Side-chain swaps in an antibody against a RecB superfamily protein

The target is a putative bacterial nuclease of the restriction endonuclease-like (RecB) superfamily. The site is mostly helical, with a short loop in which two glycines flank a tryptophan. The binder is an antibody Fv, and all structures and binding outcomes here are computed predictions, not laboratory measurements.

Target sequence: MTTLIPAPDGSYVSLLAELKERIRAARLKAAVAVNQELITLYWSIGRDILARQAAEGWGARVIDRLAADLGRDFPEMTGLSPRNLKYIRAFAEAFPNEEIVQQLVAHLPWGHNVKLIEMLKDSEERLWYAR

Starting design: VH: EVQLVQSGAEVKKPGSSVKVSCKASGGDFLEAWISWVRQAPGQGLEWMGAILPLFDHANYAQKFQGRVTITADESTSTAYMELSSLRSEDTAVYYCARSEDPETRLEYWGQGTLVTVSS VL: NFMLTQPHSVSESPGKTVTISCTRSSGKIEYFTIQWYQQRPGSAPTTVIYEADKRASGVPDRFSGSIDSSSNSASLTISGLKTEDEADYYCQSTEYVMTRRIFGGGTKLTVL

Structure prediction before any mutation:
């Protein structure tokens, strides 16, 4: 039976605290990066929908079909529902400049990017504060 | 139990502007579209534009582009339609209407606001 | 960009069936939603049919909607006409931009 030794004197406690903070920061940074990619993906889908509606004469019934087809192939992604595709289109229409969207996503503070998909439903105050 | 209550009737002179309010109660103000639809006396319905308050984003009918501004105030759950450079042919009842989807039914309608433009 | 054409008026006797047409001038009608609104004098419009064939809450099942892809048109059918059905009826569809709506010119239904 192996018993753990007591915490050594000196720098052990400070090293442990530093490592904990480093691990927490890295986990937050990874979550932020995933959210940034997802928001960029949604924006690009919205841009493509707008372009195809204009070029092909697609109406809402075609977009409803698209949501159903995407939901069949990606059932784990809840952001591709008919309702969310309409918010995604509205987002892309409201913010047509890719560089502005990239800057907003890139400058969001730590801890806020996890909520950014939910922010499509709330207020642009979070996006405004990020500017 | 969505309700839309509009501001009262107005009499305006040609060349002026009018701003009609539409106060929403019930439902989620941010996530619904508010359309503005007008009807001149004895005439049909005419869609002017709509706003999605969530993104503060308005779209307008081509006919009204440049003369109409549609805004929303989240703190009061109120949408506004402002029509500038009024002419006698702008005499109409102006309705606000709410939809949960930009392409399907206008499910809830305000009571209408008569705007009379006379010299 | 497109127009919805309705007959200016239709009339029919109580108990009979009337059909009001709505023809879309461009774009395949089946790609877009079609709504039908009823408006009585002095009142705001109310929805009777939405998404081409769905009845709004409280609308009698003698109201029905359909589309015909070959004529690029929608139809509102009212069977068992009652005098209370006398109203103006508007069809409505959308353009390529999702919030841009167009109404038909309206049809006055008279029940004789």
């Amino acid at each position: 039976m192996t018993t753990l030794i007591p915490a050594p004197d000196g720098s052990y406690v400070s090293l442990l605290a530093e490592l904990k903070e480093r691990i927490r920061a890295a986990r937050l940074k990874a979550a932020v990066a995933v959210n940034q990619e997802l928001i960029t993906l949604y924006w690009s889908i919205g841009r493509d929908i707008l372009a195809r509606q204009a070029a092909e004469g697609w109406g809402a019934r075609v977009i409803d079909r698209l949501a159903a087809d995407l939901g069949r192939d990606f059932p784990e992604m809840t952001g591709l529902s008919p309702r969310n595709l309409k918010y995604i289109r509205a987002f892309a229409e409201a913010f047509p400049n890719e560089e502005i969207v990239q800057q907003l996503v890139a400058h969001l503070p730590w801890g806020h990017n996890v909520k950014l998909i939910e922010m499509l439903k709330d207020s642009e105050e979070r996006l405004w504060y990020a500017r | 139990e969505v309700q839309l209550v509009q501001s009262g009737a107005e009499v305006k002179k040609p060349g002026s502007s009018v701003k009609v309010s539409c106060k929403a109660s019930g439902g989620d103000f941010l996530e619904a579209w508010i359309s503005w639809v007008r009807q001149a006396p004895g005439q049909g319905l005419e869609w002017m534009g709509a706003i999605l308050p969530l993104f503060d984003h308005a779209n307008y009918a081509q006919k009204f582009q440049g003369r109409v501004t549609i805004t929303a105030d989240e703190s009061t759950s109120t949408a506004y339609m402002e029509l500038s450079s009024l002419r006698s042919e702008d005499t109409a009842v102006y309705y606000c209407a709410r939809s949960e989807d930009p392409e399907t039914r206008l499910e809830y309608w305000g009571q209408g606001t008569l705007v009379t433009v006379s010299s | 960009n497109f127009m919805l054409t309705q007959p200016h008026s239709v009339s029919e006797s109580p108990g009979k069936t009337v059909t009001i047409s709505c023809t879309r001038s461009s774009g395949k009608i089946e790609y877009f939603t079609i709504q039908w609104y009823q408006q009585r004098p002095g009142s705001a419009p109310t929805t009777v049919i939405y998404e081409a064939d769905k009845r709004a809450s409280g609308v009698p099942d003698r109201f029905s909607g359909s589309i015909d892809s070959s004529s690029n048109s929608a139809s509102l059918t009212i069977s068992g006409l009652k005098t209370e059905d006398e109203a103006d009826y508007y069809c409505q569809s959308t353009e390529y931009v999702m919030t841009r709506r167009i109404f038909g010119g309206g049809t006055k239904l008279t029940v004789l």

Numbering runs sequentially along each chain and follows no antibody scheme. Binder residues carry a VH or VL label, and unlabelled residues are the target's.

In the starting model, VH covers the helical stretch from Arg83 to Ala94, while VL lies along Gln53 to Val62. Each step makes one swap in the running best and is judged against it.

1. Aspartate in place of VH Glu31, in CDR-H1, is predicted to impair binding. The glutamate forms a salt bridge with Arg83 and a backbone hydrogen bond to Tyr87. Aspartate has the same charge but is one carbon shorter, so reach may be the issue, though the variant cannot be placed reliably enough to tell.

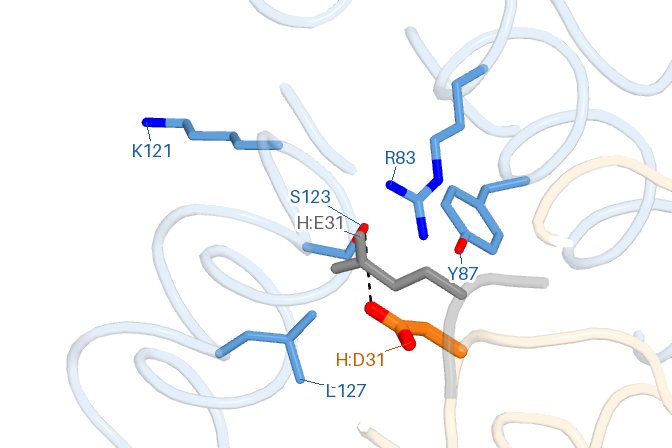
Aspartate (orange) in place of VH Glu31 (gray), with target residues including Arg83 and Tyr87 in blue. Each close-up shows one of several predicted models, with close polar atoms joined by dashes; the description keeps to bonds found in a majority of the models.

2. With leucine in place of VL Phe32, in CDR-L1, predicted affinity falls. The phenylalanine rests against Trp58 and Gly59. The variant's binding geometry is uncertain, but a flat ring plausibly fits this loop better than a branched side chain does.

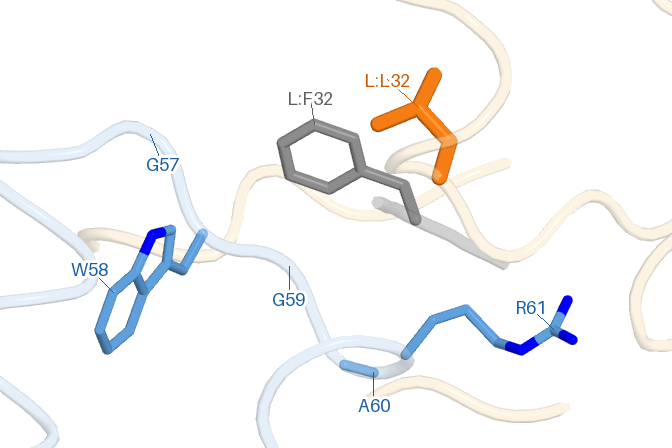
Leucine in place of VL Phe32, overlaid on the earlier pose beside Trp58 and Gly59.

3. Tyrosine in place of VH Asp101, in CDR-H3, underperforms in silico. The aspartate lies against Lys86 and pairs with its positive charge. A bulky, neutral tyrosine cannot make that salt bridge, a likely cost, although there is no dependable model of this complex.

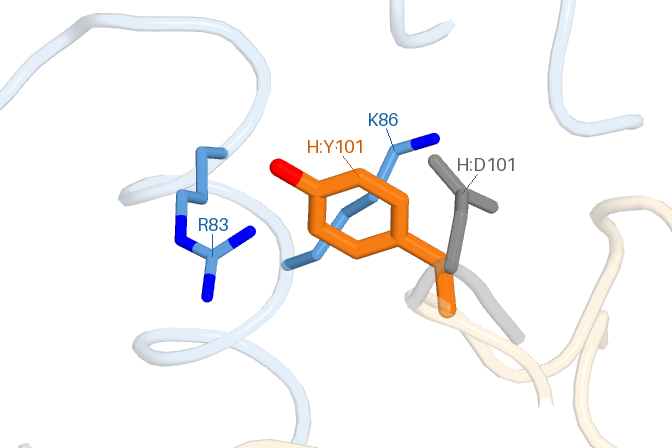
Tyrosine in place of VH Asp101, overlaid on the earlier pose with Arg83 and Lys86.

4. Aspartate in place of VL Met98, in CDR-L3, is predicted to be neutral. The methionine only grazes Glu93. Aspartate gains a salt bridge with Arg89 but also brings its negative charge close to Glu93, so attraction and repulsion may cancel. The starting design remains the running best.

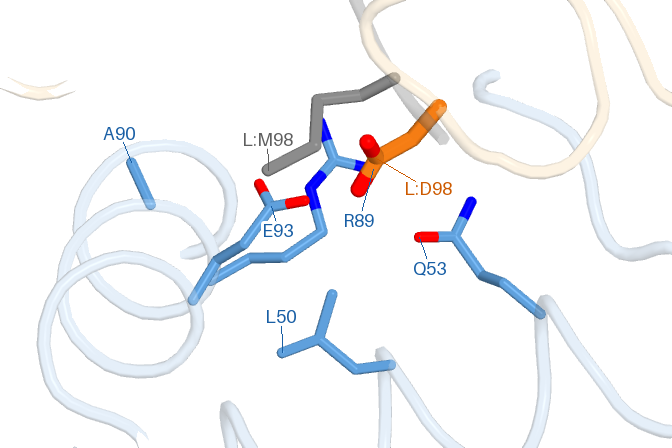
Aspartate in place of VL Met98, near Arg89 and Glu93.

5. Serine in place of VL Tyr96, in CDR-L3, is predicted to improve binding. The tyrosine leans on Gln53, Ala54 and Gly57. Serine sits against Gly57 and Trp58 and makes a backbone hydrogen bond to Gln53, while VL Glu51 gains one to Arg61. The smaller side chain may let VL settle more closely around the target's loop. This swap is carried forward.

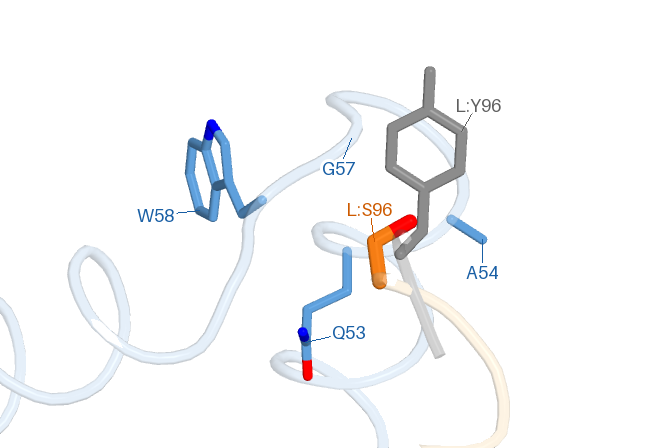
Serine in place of VL Tyr96, with Gln53, Ala54, Gly57 and Trp58.

6. Glycine in place of VH Glu103, in CDR-H3, is predicted to be strongly deleterious. The glutamate touches Ala60 and forms salt bridges with both Lys86 and Arg89. No trustworthy pose emerges for the variant, but glycine has no side chain to offer either charge, and it may also loosen the loop.

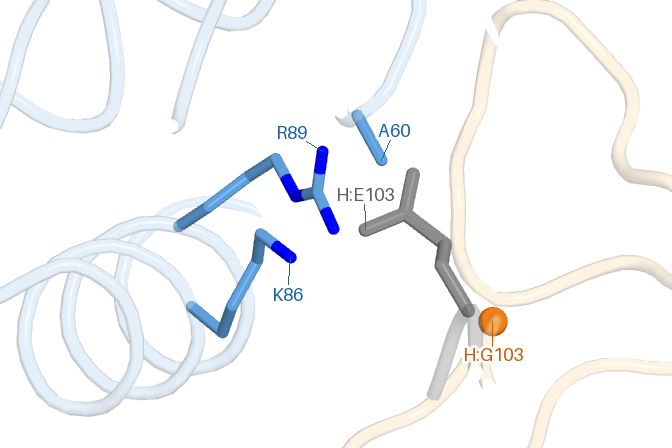
Glycine in place of VH Glu103, overlaid on the earlier pose with Ala60, Lys86 and Arg89.

7. Glutamine in place of VH Leu30, in CDR-H1, leaves predicted affinity about the same. The leucine just brushes Lys115, and glutamine finds no lasting partner. VH Asp28 and VH Glu31 lose salt bridges to Lys115, and VH Phe55 loses contact with Leu116, which suggests that these interactions count for little. The running best keeps leucine.

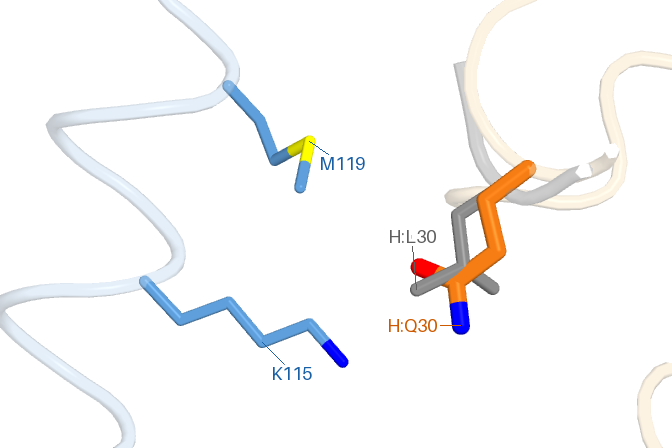
Glutamine in place of VH Leu30, near Lys115 and Met119.

8. Asparagine in place of VH His57, in CDR-H2, is predicted to be deleterious. Both residues hydrogen-bond to Glu93 and touch Ala94, but only histidine also packs against Glu93. Elsewhere, VH Phe55 loses contact with Phe95 and VL Glu51 loses its bond to Arg61, while VH Glu100 gains contact with Arg83. The ring seems to supply a fit that the hydrogen bond alone does not.

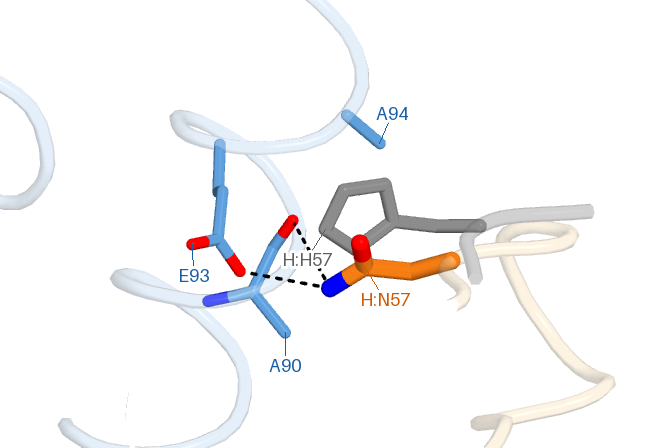
Asparagine in place of VH His57, with Ala90, Glu93 and Ala94.

9. With aspartate in place of VH Glu103, predicted binding is essentially unchanged. The shorter acid keeps the Ala60 contact and the salt bridges to Lys86 and Arg89, and it also packs against Lys86. Charge appears to matter more than length here. Glutamate stays in the running best.

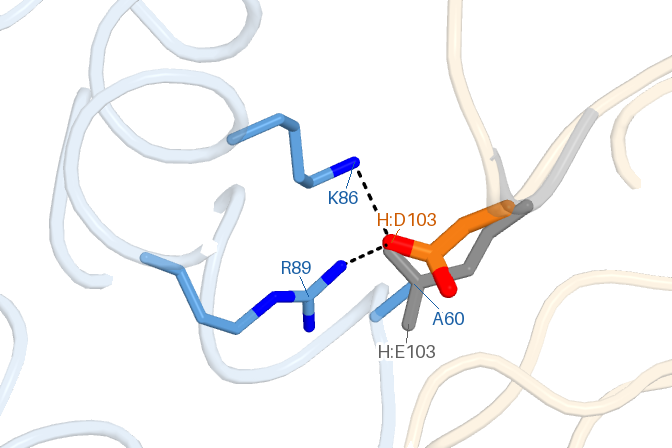
Aspartate in place of VH Glu103, with Ala60, Lys86 and Arg89.

10. Serine in place of VH Glu103 makes predicted affinity fall sharply. Serine hardly reaches Ala60 and Lys86, and both salt bridges disappear. Other contacts shift too: VL Ser96 gains a hydrogen bond to the Trp58 backbone, while VL Glu51 lets go of Arg61. Taken with the glycine and aspartate variants, this points to a need for negative charge that a hydroxyl cannot meet.

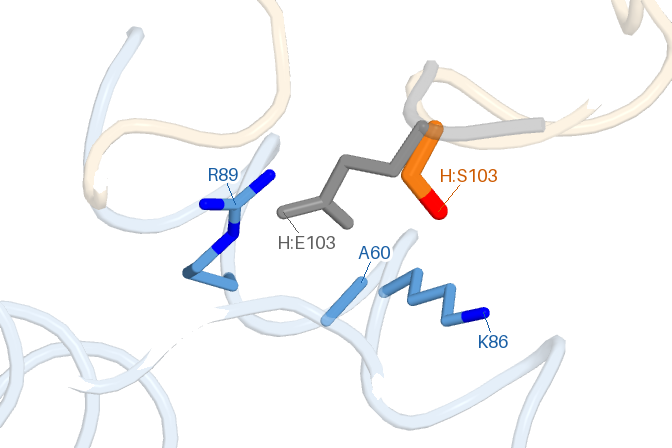
Serine in place of VH Glu103, with Ala60, Lys86 and Arg89.

11. Phenylalanine in place of VH Trp33, in CDR-H1, is predicted to impair binding. Either ring rests on Tyr87, so that contact does not explain the difference. Nearby, VH Glu103 loses its salt bridge to Lys86 as VH Asp101 gains packing on that lysine. The larger indole may help keep these charged groups aligned.

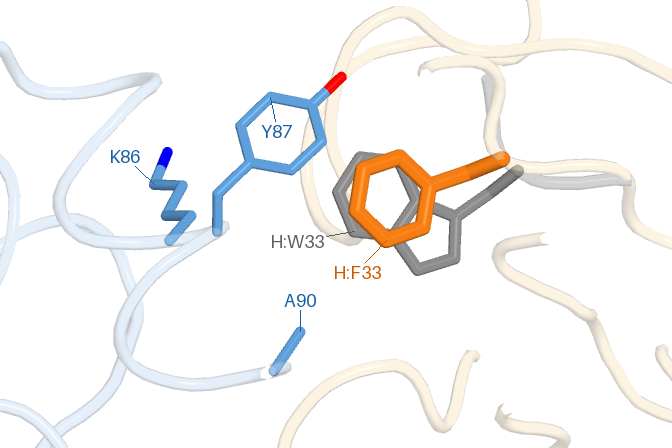
Phenylalanine in place of VH Trp33, beside Lys86, Tyr87 and Ala90.

12. Tyrosine in place of VL Thr33, in CDR-L1, outperforms the running best in silico by a wide margin. Threonine only skims Ala60 and Arg61, whereas tyrosine packs against both, extends to Asp64, and hydrogen-bonds to Asp64 and Lys86. VL Ser96 also gains bonds to the Gly57 and Trp58 backbone, although the VH salt bridges to Lys115 are lost. The ring probably fills unused space while its hydroxyl links two helices. This variant becomes the running best.

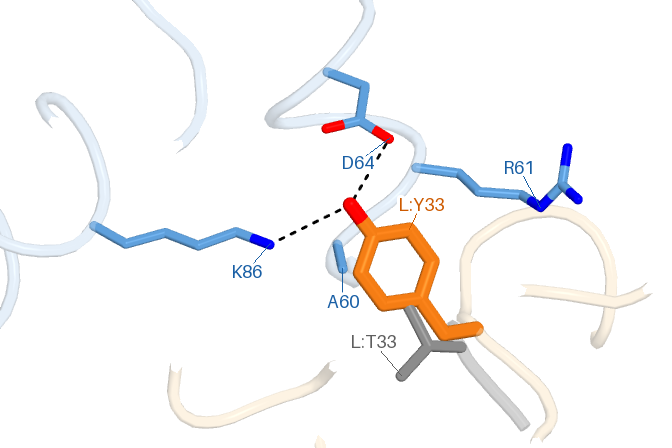
Tyrosine in place of VL Thr33, with Ala60, Arg61, Asp64 and Lys86.

13. Aspartate in place of VL Tyr33 lowers predicted affinity. The ring's packing is gone, as are its hydrogen bonds to Asp64 and Lys86. An acid might look like a good partner for the nearby lysine and arginine, but this one ends up close to Asp64, where the like charges presumably repel.

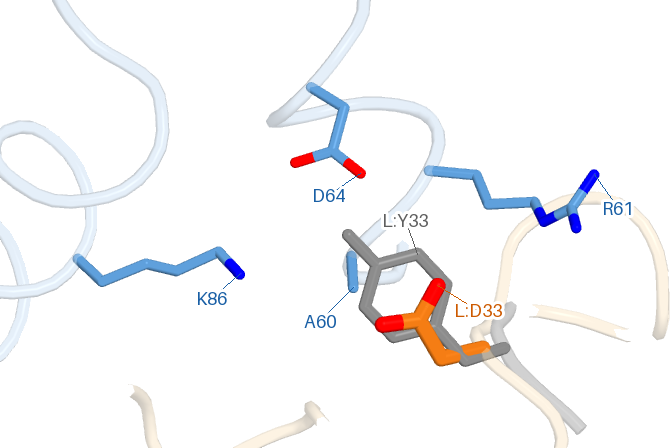
Aspartate in place of VL Tyr33, with Ala60, Arg61, Asp64 and Lys86.

14. Histidine in place of VL Tyr31, in CDR-L1, underperforms in silico. It keeps the Val62 contact and the backbone hydrogen bonds with Ala60 and Arg61, but loses the packing on Trp58 and the backbone bond with Gly59. VL Tyr33 also loses its bond to Lys86, and VL Ser96 trades hydrogen bonding with Gly57 for Gln53. The larger ring may help seat all of CDR-L1.

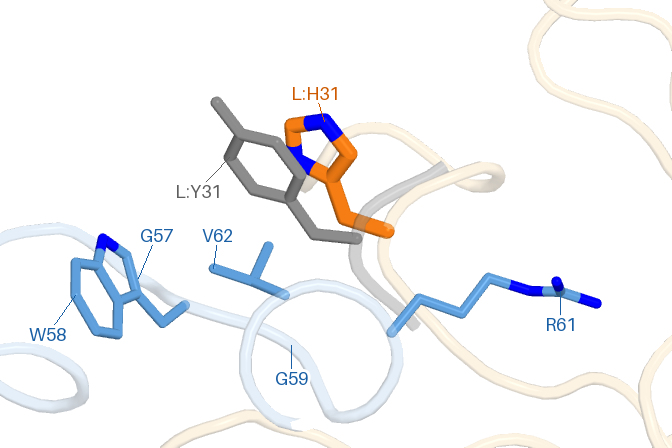
Histidine in place of VL Tyr31, with Trp58, Gly59, Arg61 and Val62.

15. Isoleucine in place of VL Phe32 is predicted to impair binding severely. In the running best, phenylalanine covers Trp58 and Gly59 and makes a backbone hydrogen bond to Arg61. Isoleucine keeps only a glancing contact with Arg61, and neighbouring VL Tyr31 loses its Trp58 packing and its backbone bonds with Gly59 and Ala60. As with leucine, hydrophobicity alone seems insufficient, and branching near the backbone may add strain.

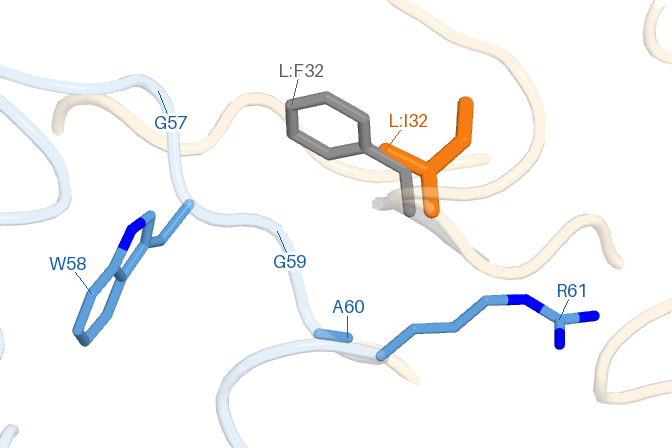
Isoleucine in place of VL Phe32, with Trp58, Gly59, Ala60 and Arg61.

The best design overall is the one from step 12, which combines serine in place of VL Tyr96 with tyrosine in place of VL Thr33. It far outperforms the start in silico, and its interface is modelled with moderate confidence.

Final design: VH: EVQLVQSGAEVKKPGSSVKVSCKASGGDFLEAWISWVRQAPGQGLEWMGAILPLFDHANYAQKFQGRVTITADESTSTAYMELSSLRSEDTAVYYCARSEDPETRLEYWGQGTLVTVSS VL: NFMLTQPHSVSESPGKTVTISCTRSSGKIEYFYIQWYQQRPGSAPTTVIYEADKRASGVPDRFSGSIDSSSNSASLTISGLKTEDEADYYCQSTESVMTRRIFGGGTKLTVL

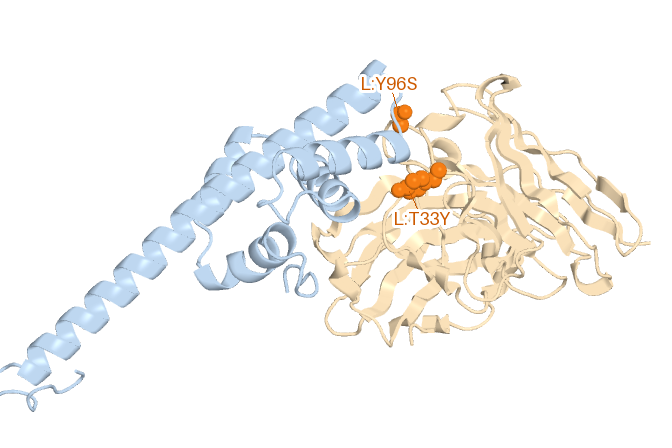
The whole final complex, with the target pale blue, the binder pale orange and the side chains that differ from the start as orange spheres.

So what does this target want from a binder? At its basic patch of Arg83, Lys86 and Arg89, the predictions favor acids. The clearest case is VH position 103, where either glutamate or aspartate bridges Lys86 and Arg89. VH Asp101 also pairs with Lys86, and glutamate is preferred to aspartate at VH position 31.

From Trp58 to Asp64, they favor three aromatics in a row. VL Tyr31 and VL Phe32 cover the target's loop and make backbone hydrogen bonds, while VL Tyr33 reaches both Asp64 and Lys86. Beside them, a small serine suits VL position 96 better than tyrosine. Rings are also preferred across the site, with VH Trp33 on Tyr87 and VH His57 on Glu93 and Ala94.

The predictions argue against removing the charge from VH Asp101 or VH Glu103, shrinking the contact rings, or putting a branched aliphatic residue at VL position 32. They also call for care with new acids, since those that land beside Asp64 or Glu93 bring no predicted gain, even with a basic residue close by.